Interviewer: How does this 82-residue minibinder sit on its target, an amino acid-binding protein from Bilophila?

The target is: MSNDLITTVHDLVLESPIGAKAIAQAVGKPYSTLLREVNPYDTGAKLGAETLMHIMKTTGNVTPLEKMALEMGYRLEPAEGMGSTVRA

The starting design is: SSSLAKKIRKAAKNLGEDDLNAIIQMTADHISAYVNQGKSVEEIERKLRKLWSAFIRDFGIDSLEDLVEDAVEIARALKAAQ

Predicted starting complex, target first:
């Protein structure tokens, strides 16, 4: 899974219509650092969980989180709160 | 530097040295991995075009075709060496 998850993040970052340069700026990292961290073939660079969360928030794409959940035997559902009524 | 590195640097003049090196390293890593995975030259070309479309978007690289052609020839040479 390790290479499969990082490959998912790599593709998400590089294929995002936002652009990888803009994503790097949003997560507060140099462009070169982001590329190394999402390179699935770079064994020395590591993508941190906080950076991964920020990438998903910035892009609006939670596919990496969904993949992690499925590997652990879970499915994602949107959190209650979209249009929730205050009475609850 | 390699011929590919020189072409990328020429095509993206506003690219800092660290960013250029990261792009070159990622490209080289992908080519090597695709060859080792046994992918055909046609599939390698398709994947490299996809990878570099992201870089074109970010940096305004002038010519994708010359870069793809050079990278495919590197892949062919690596496959022949196996």
């Amino acid at each position: 899974m390790s290479n499969d998850l990082i490959t998912t993040v790599h593709d998400l970052v590089l294929e995002s219509p936002i652009g990888a340069k803009a994503i790097a700026q949003a997560v507060g990292k140099p462009y070169s650092t982001l590329l190394r961290e999402v390179n699935p073939y770079d064994t020395g660079a590591k993508l941190g969980a906080e950076t991964l969360m920020h990438i998903m928030k910035t892009t609006g794409n939670v596919t990496p989180l969904e993949k992690m959940a499925l590997e652990m035997g879970y499915r994602l559902e949107p959190a209650e709160g979209m249009g929730s009524t205050v009475r609850a | 530097s390699s011929s590919l590195a020189k072409k990328i640097r020429k095509a993206a003049k506003n690219l800092g040295e660290d960013d250029l090196n990261a792009i070159i390293q990622m490209t080289a890593d992908h080519i090597s991995a695709y060859v080792n995975q046994g992918k055909s030259v046609e599939e390698i070309e398709r994947k490299l075009r996809k990878l570099w479309s992201a870089f074109i978007r970010d940096f305004g690289i002038d010519s994708l075709e010359d870069l793809v052609e050079d990278a495919v020839e590197i892949a062919r040479a690596l496959k022949a060496a196996q």

Designer: It uses its second and third helices. Along helix 2, binder D19, A22, I23 and M26 cover target Y31, S32 and L35, while D29, H30 and A33 meet the patch around target H10, N39 and Y41. Helix 3 lies along the target from L14 to K21. Every structure and binding outcome here is computed rather than measured. Each trial is compared with the best design so far, the template.

Interviewer: Would you expect I23V to help this binder engage the target?

Designer: No, predicted engagement seems unaffected. Binder I23 rests against target Y31, whereas the shorter valine only grazes Y31 and L35, so that packing appears dispensable. The template keeps I23.

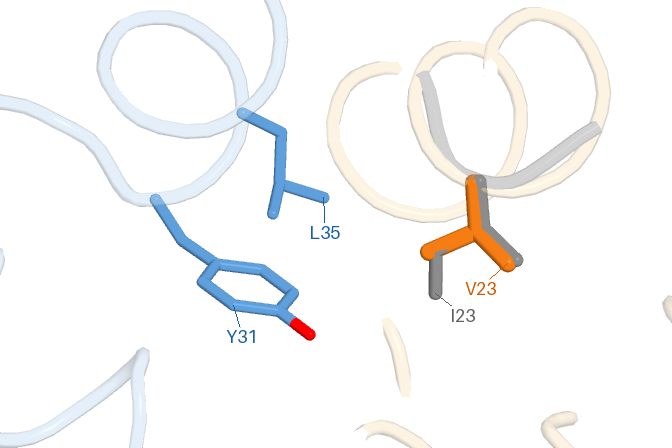
I23V beside target Y31 and L35, with the old side chain gray, the new one orange and target residues blue. Dashes in these pictures mark polar contacts in a single prediction; the text counts only contacts that most of the models share.

Interviewer: Does D29W make it a weaker binder?

Designer: Yes, far weaker in the prediction. Binder D29 hydrogen-bonds to target N39 and lies against Y41. Tryptophan may be too bulky here, but the variant cannot be placed reliably, so the cause is uncertain.

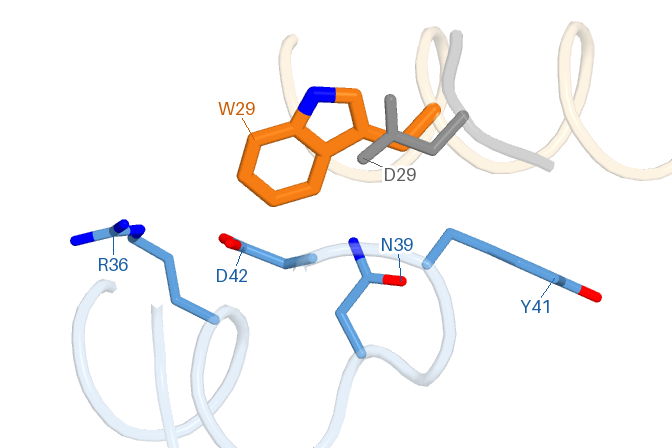
D29W near target R36, N39, Y41 and D42.

Interviewer: What would you expect from A33W?

Designer: Expect weaker binding, likely. Both alanine and tryptophan contact target Y41 from helix 2. The large ring finds no additional partner and may fit less comfortably than a methyl group.

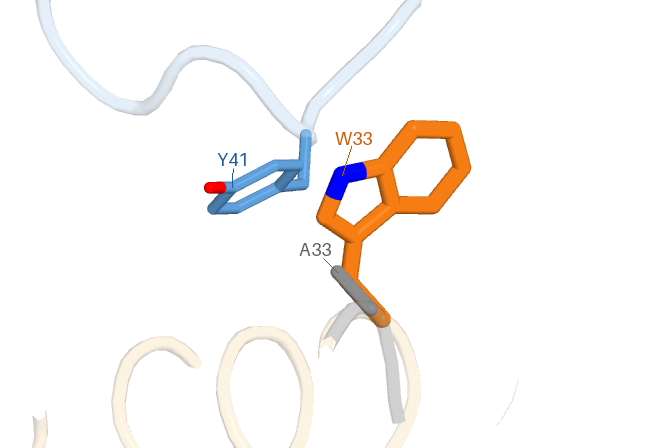
A33W beside target Y41.

Interviewer: Does H30R leave binding unchanged?

Designer: No, predicted binding drops sharply. Binder H30 hydrogen-bonds to target H10 and nestles against both H10 and Y41. There is no dependable pose with arginine, but a long, charged chain plausibly substitutes poorly for that compact ring.

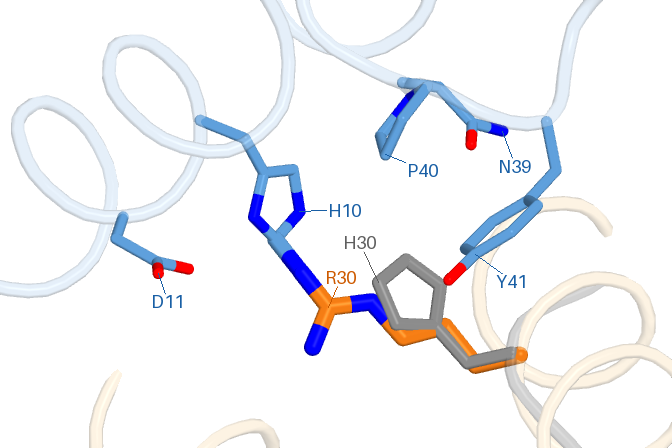
H30R among target H10, D11, N39, P40 and Y41.

Interviewer: Will R57Y let the binder engage more strongly?

Designer: No, about as strongly, as modelled. On helix 3, arginine hydrogen-bonds to the backbone of target S16. Tyrosine bonds to the backbone of target P17 instead and touches G19, apparently an even trade. R57 stays.

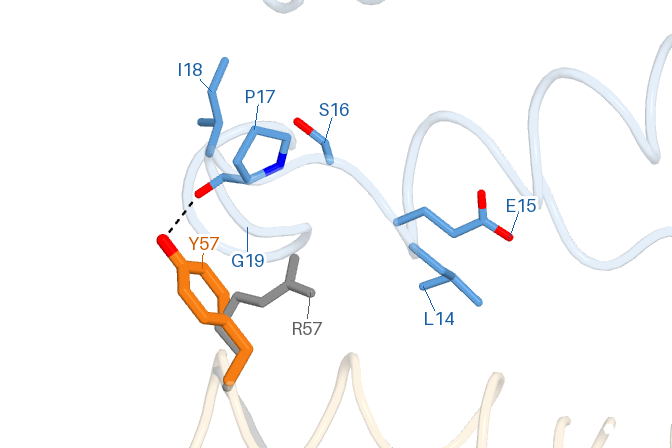
R57Y along the target stretch from L14 to G19.

Interviewer: Is the I61N variant worth pursuing for binding?

Designer: Yes, it is predicted to bind better and becomes the template. Neither side chain at this binder loop position holds a contact with the target, so contacts don't explain the gain. A polar residue may suit the loop better.

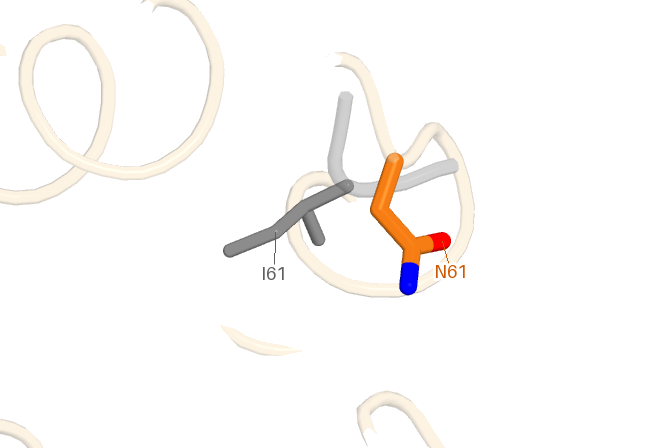
I61N, with no target residue close enough to show.

Interviewer: Would you expect F59I to help engagement?

Designer: Yes, it should help, and the mutation is carried forward. Phenylalanine on helix 3 leans on target K21 and Y31, while isoleucine makes no lasting contact, and binder I23 also loses its packing against target Y31. Perhaps the ring was an awkward fit, though the contacts alone don't show why.

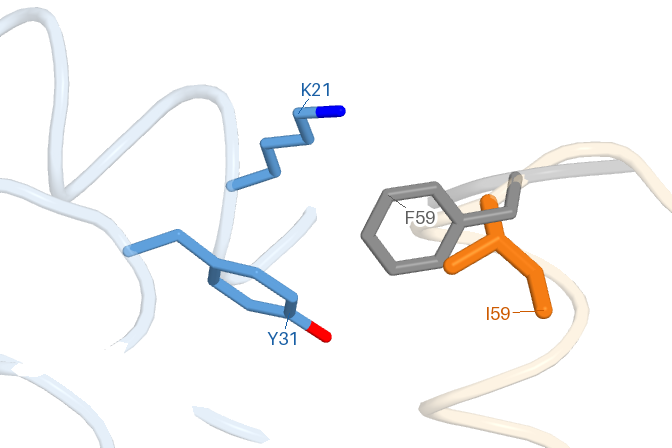
F59I with target K21 and Y31.

Interviewer: Might F55V make it a weaker binder?

Designer: Not weaker, just equivalent in the prediction. Binder F55, on helix 3, sits against target L35, whereas valine merely brushes target Y31. The aromatic ring seems inessential, but the template retains it.

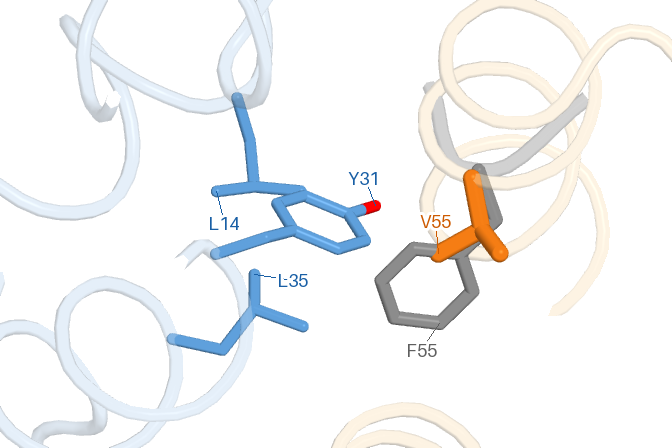
F55V near target L14, Y31 and L35.

Interviewer: What would you expect if D29G were applied?

Designer: Expect stronger binding, probably, so it joins the template. Glycine gives up the hydrogen bond to target N39 and scarcely reaches Y41, while binder M26 gains contact with target H10. Removing the side chain may let helix 2 settle more snugly.

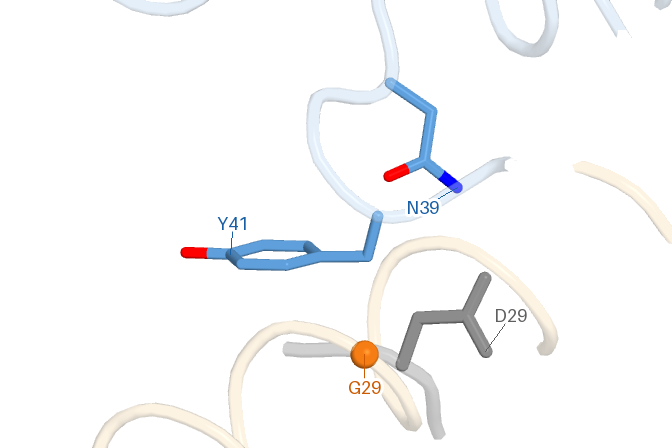
D29G beside target N39 and Y41.

Interviewer: Does A54E leave binding unchanged?

Designer: No, computed binding falls a long way. Alanine on helix 3 meets target L14, and glutamate contacts both L14 and E15. That puts a negative charge beside a hydrophobic side chain and another acid, probably unfavorable on both counts.

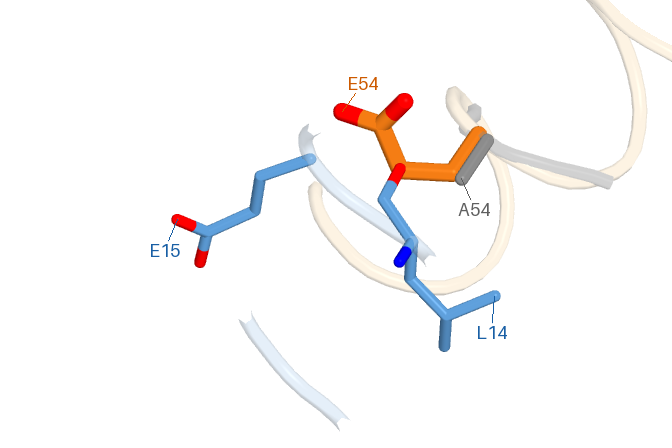
A54E beside target L14 and E15.

Interviewer: Will H30R let the current template engage more strongly?

Designer: No, far less strongly, as predicted for the starting design too. Arginine keeps a hydrogen bond to target H10 and adds a salt bridge to D11, but loses histidine's contact with target Y41. The ring's fit seems to matter more than an extra charge pair.

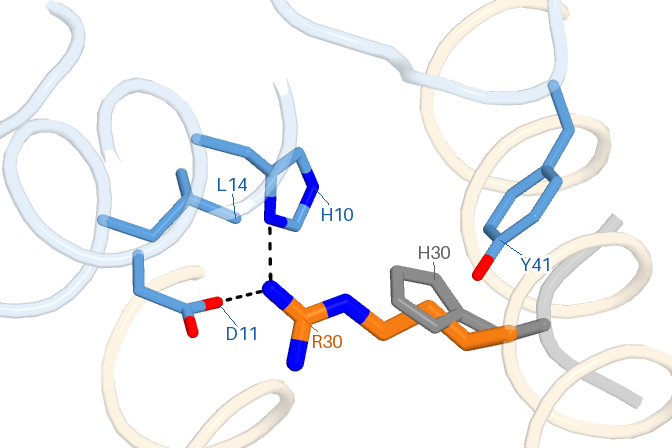
H30R among target H10, D11, L14 and Y41.

Interviewer: Is M26Y worth pursuing?

Designer: No, it is predicted to bind far worse. Binder M26 tucks among target H10, L14, L35 and N39. Tyrosine adds a hydrogen bond to H10 but loses L14, and binder A22 parts from target L35. Flexible methionine probably fits this space as a rigid ring cannot.

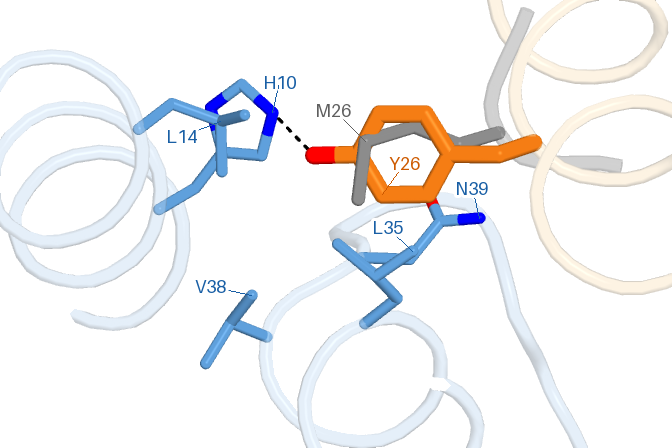
M26Y among target H10, L14, L35, V38 and N39.

Interviewer: Would you expect A11L to help?

Designer: No, modelled engagement seems unaffected. This position is on binder helix 1, where neither alanine nor leucine makes a sustained target contact. A11 remains.

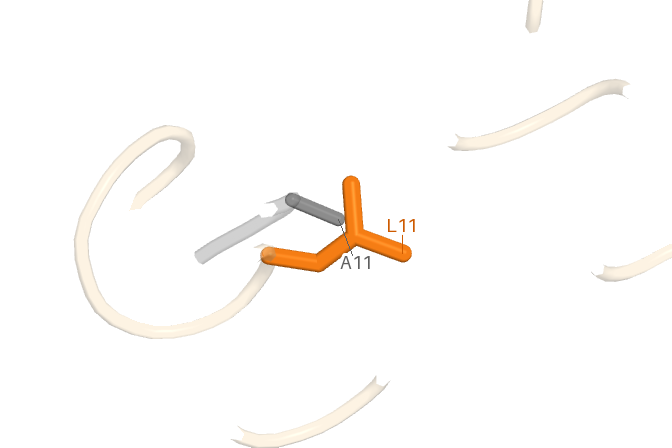
A11L, with no target residue near enough to draw.

Interviewer: Can you tell me whether G29N weakens binding?

Designer: Yes, it is expected to. Where glycine hardly meets the target, asparagine restores the hydrogen bond to target N39 and the packing against Y41. Since glycine also outperforms aspartate, and tryptophan fares badly, a side chain here seems to cost more than its contacts return.

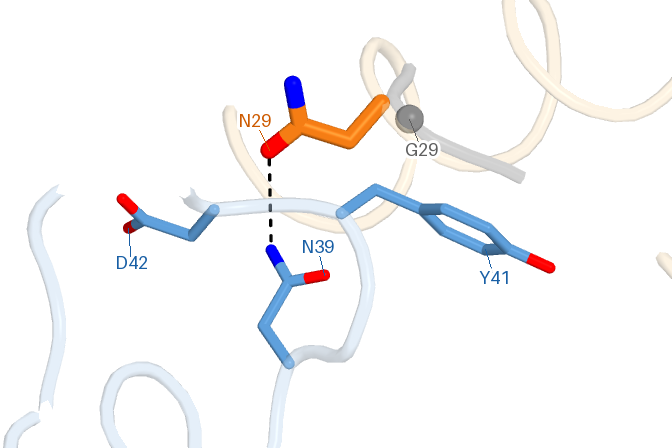
G29N near target N39, Y41 and D42.

Interviewer: What would you expect from A33M?

Designer: Expect much weaker binding. Methionine touches target Y41 just as alanine does, so the contacts reveal little. Taken with A33W, it suggests that this spot has room only for something small.

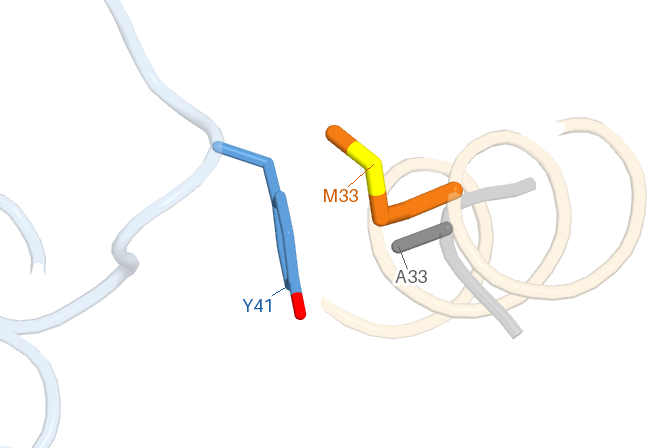
A33M beside target Y41.

Interviewer: Does D58F leave binding unchanged?

Designer: No, predicted binding goes down. On helix 3, aspartate hydrogen-bonds to target Y31 and the A20 backbone, and also contacts K21. Phenylalanine keeps only the packing against Y31. Losing those polar bonds likely outweighs a new contact between binder I23 and target L35.

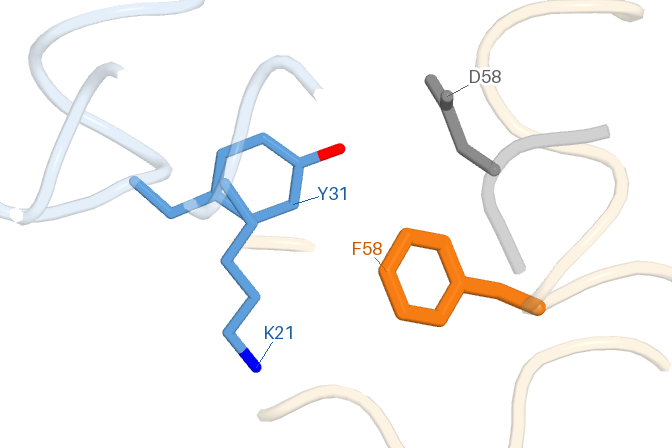
D58F near target K21 and Y31, with the old binder laid onto the new pose.

Interviewer: Will L20Q let the binder engage more strongly?

Designer: Yes, more strongly by prediction, making this the new template. Neither residue at this helix 2 position contacts the target consistently, and binder D58 loses its hydrogen bond and packing with target A20. The contacts leave the improvement unexplained.

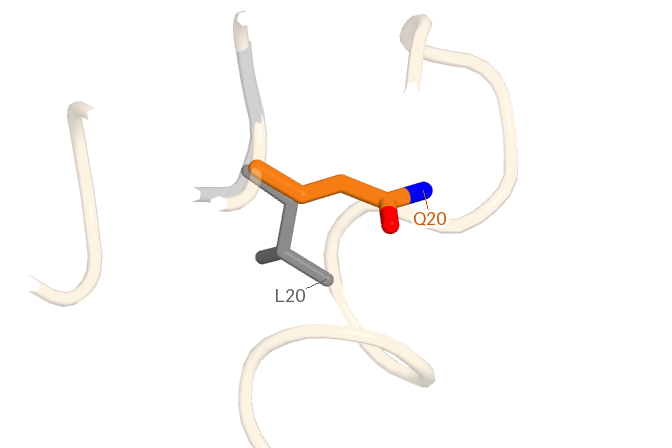
L20Q, with no target residue close enough to appear.

Interviewer: Is the D19L variant worth pursuing?

Designer: No, its modelled binding is far worse. Binder D19 lies against target Y31 and hydrogen-bonds to the S32 backbone. Leucine touches both residues but cannot make that bond, the likely cause, even though binder D58 regains its hold on target A20.

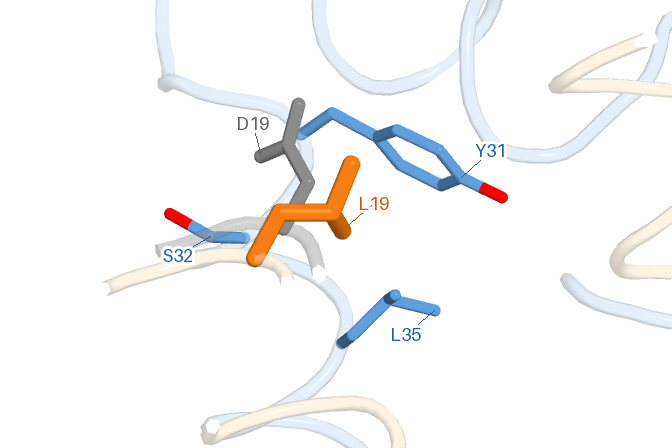
D19L near target Y31, S32 and L35.

Interviewer: Which design comes out best overall?

Designer: The one carrying L20Q+D29G+F59I+I61N. It is predicted to bind far better than the start, and its interface is modelled with confidence.

Its sequence is: SSSLAKKIRKAAKNLGEDDQNAIIQMTAGHISAYVNQGKSVEEIERKLRKLWSAFIRDIGNDSLEDLVEDAVEIARALKAAQ

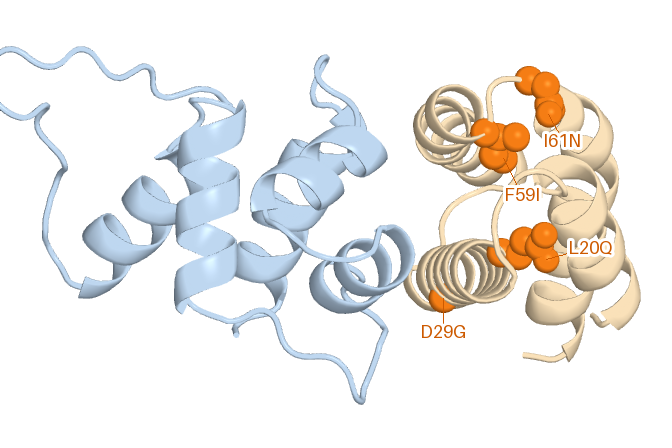
The final complex, with the target pale blue, the binder pale orange and side chains that differ from the start as orange spheres.

Interviewer: So what does this target want from a binder?

Designer: On helix 2, the predictions favor a hydrogen-bond acceptor at binder position 19 for the target S32 backbone, a flexible hydrophobic methionine at 26 for target L14 and L35, and histidine at 30 against target H10 and Y41. They favor small residues where the helices appear to approach closely: glycine at 29 and alanine at 33 near target Y41, and alanine at 54 against target L14.

On helix 3, they prefer a polar aspartate at 58, bonding to target Y31 and the nearby backbone. Binder K50 forms a salt bridge with target E15, though no trial tests its importance. Binder positions 23, 55 and 57 tolerate the mutations tried. Away from direct contact, glutamine at 20, isoleucine at 59 and asparagine at 61 are preferred.

The predictions argue against added bulk at binder 29 or 33, tyrosine at 26, arginine at 30, an acid at 54, and hydrophobic replacements for D19 or D58. On this surface, an extra hydrogen bond or salt bridge does not appear to make up for a poorer fit.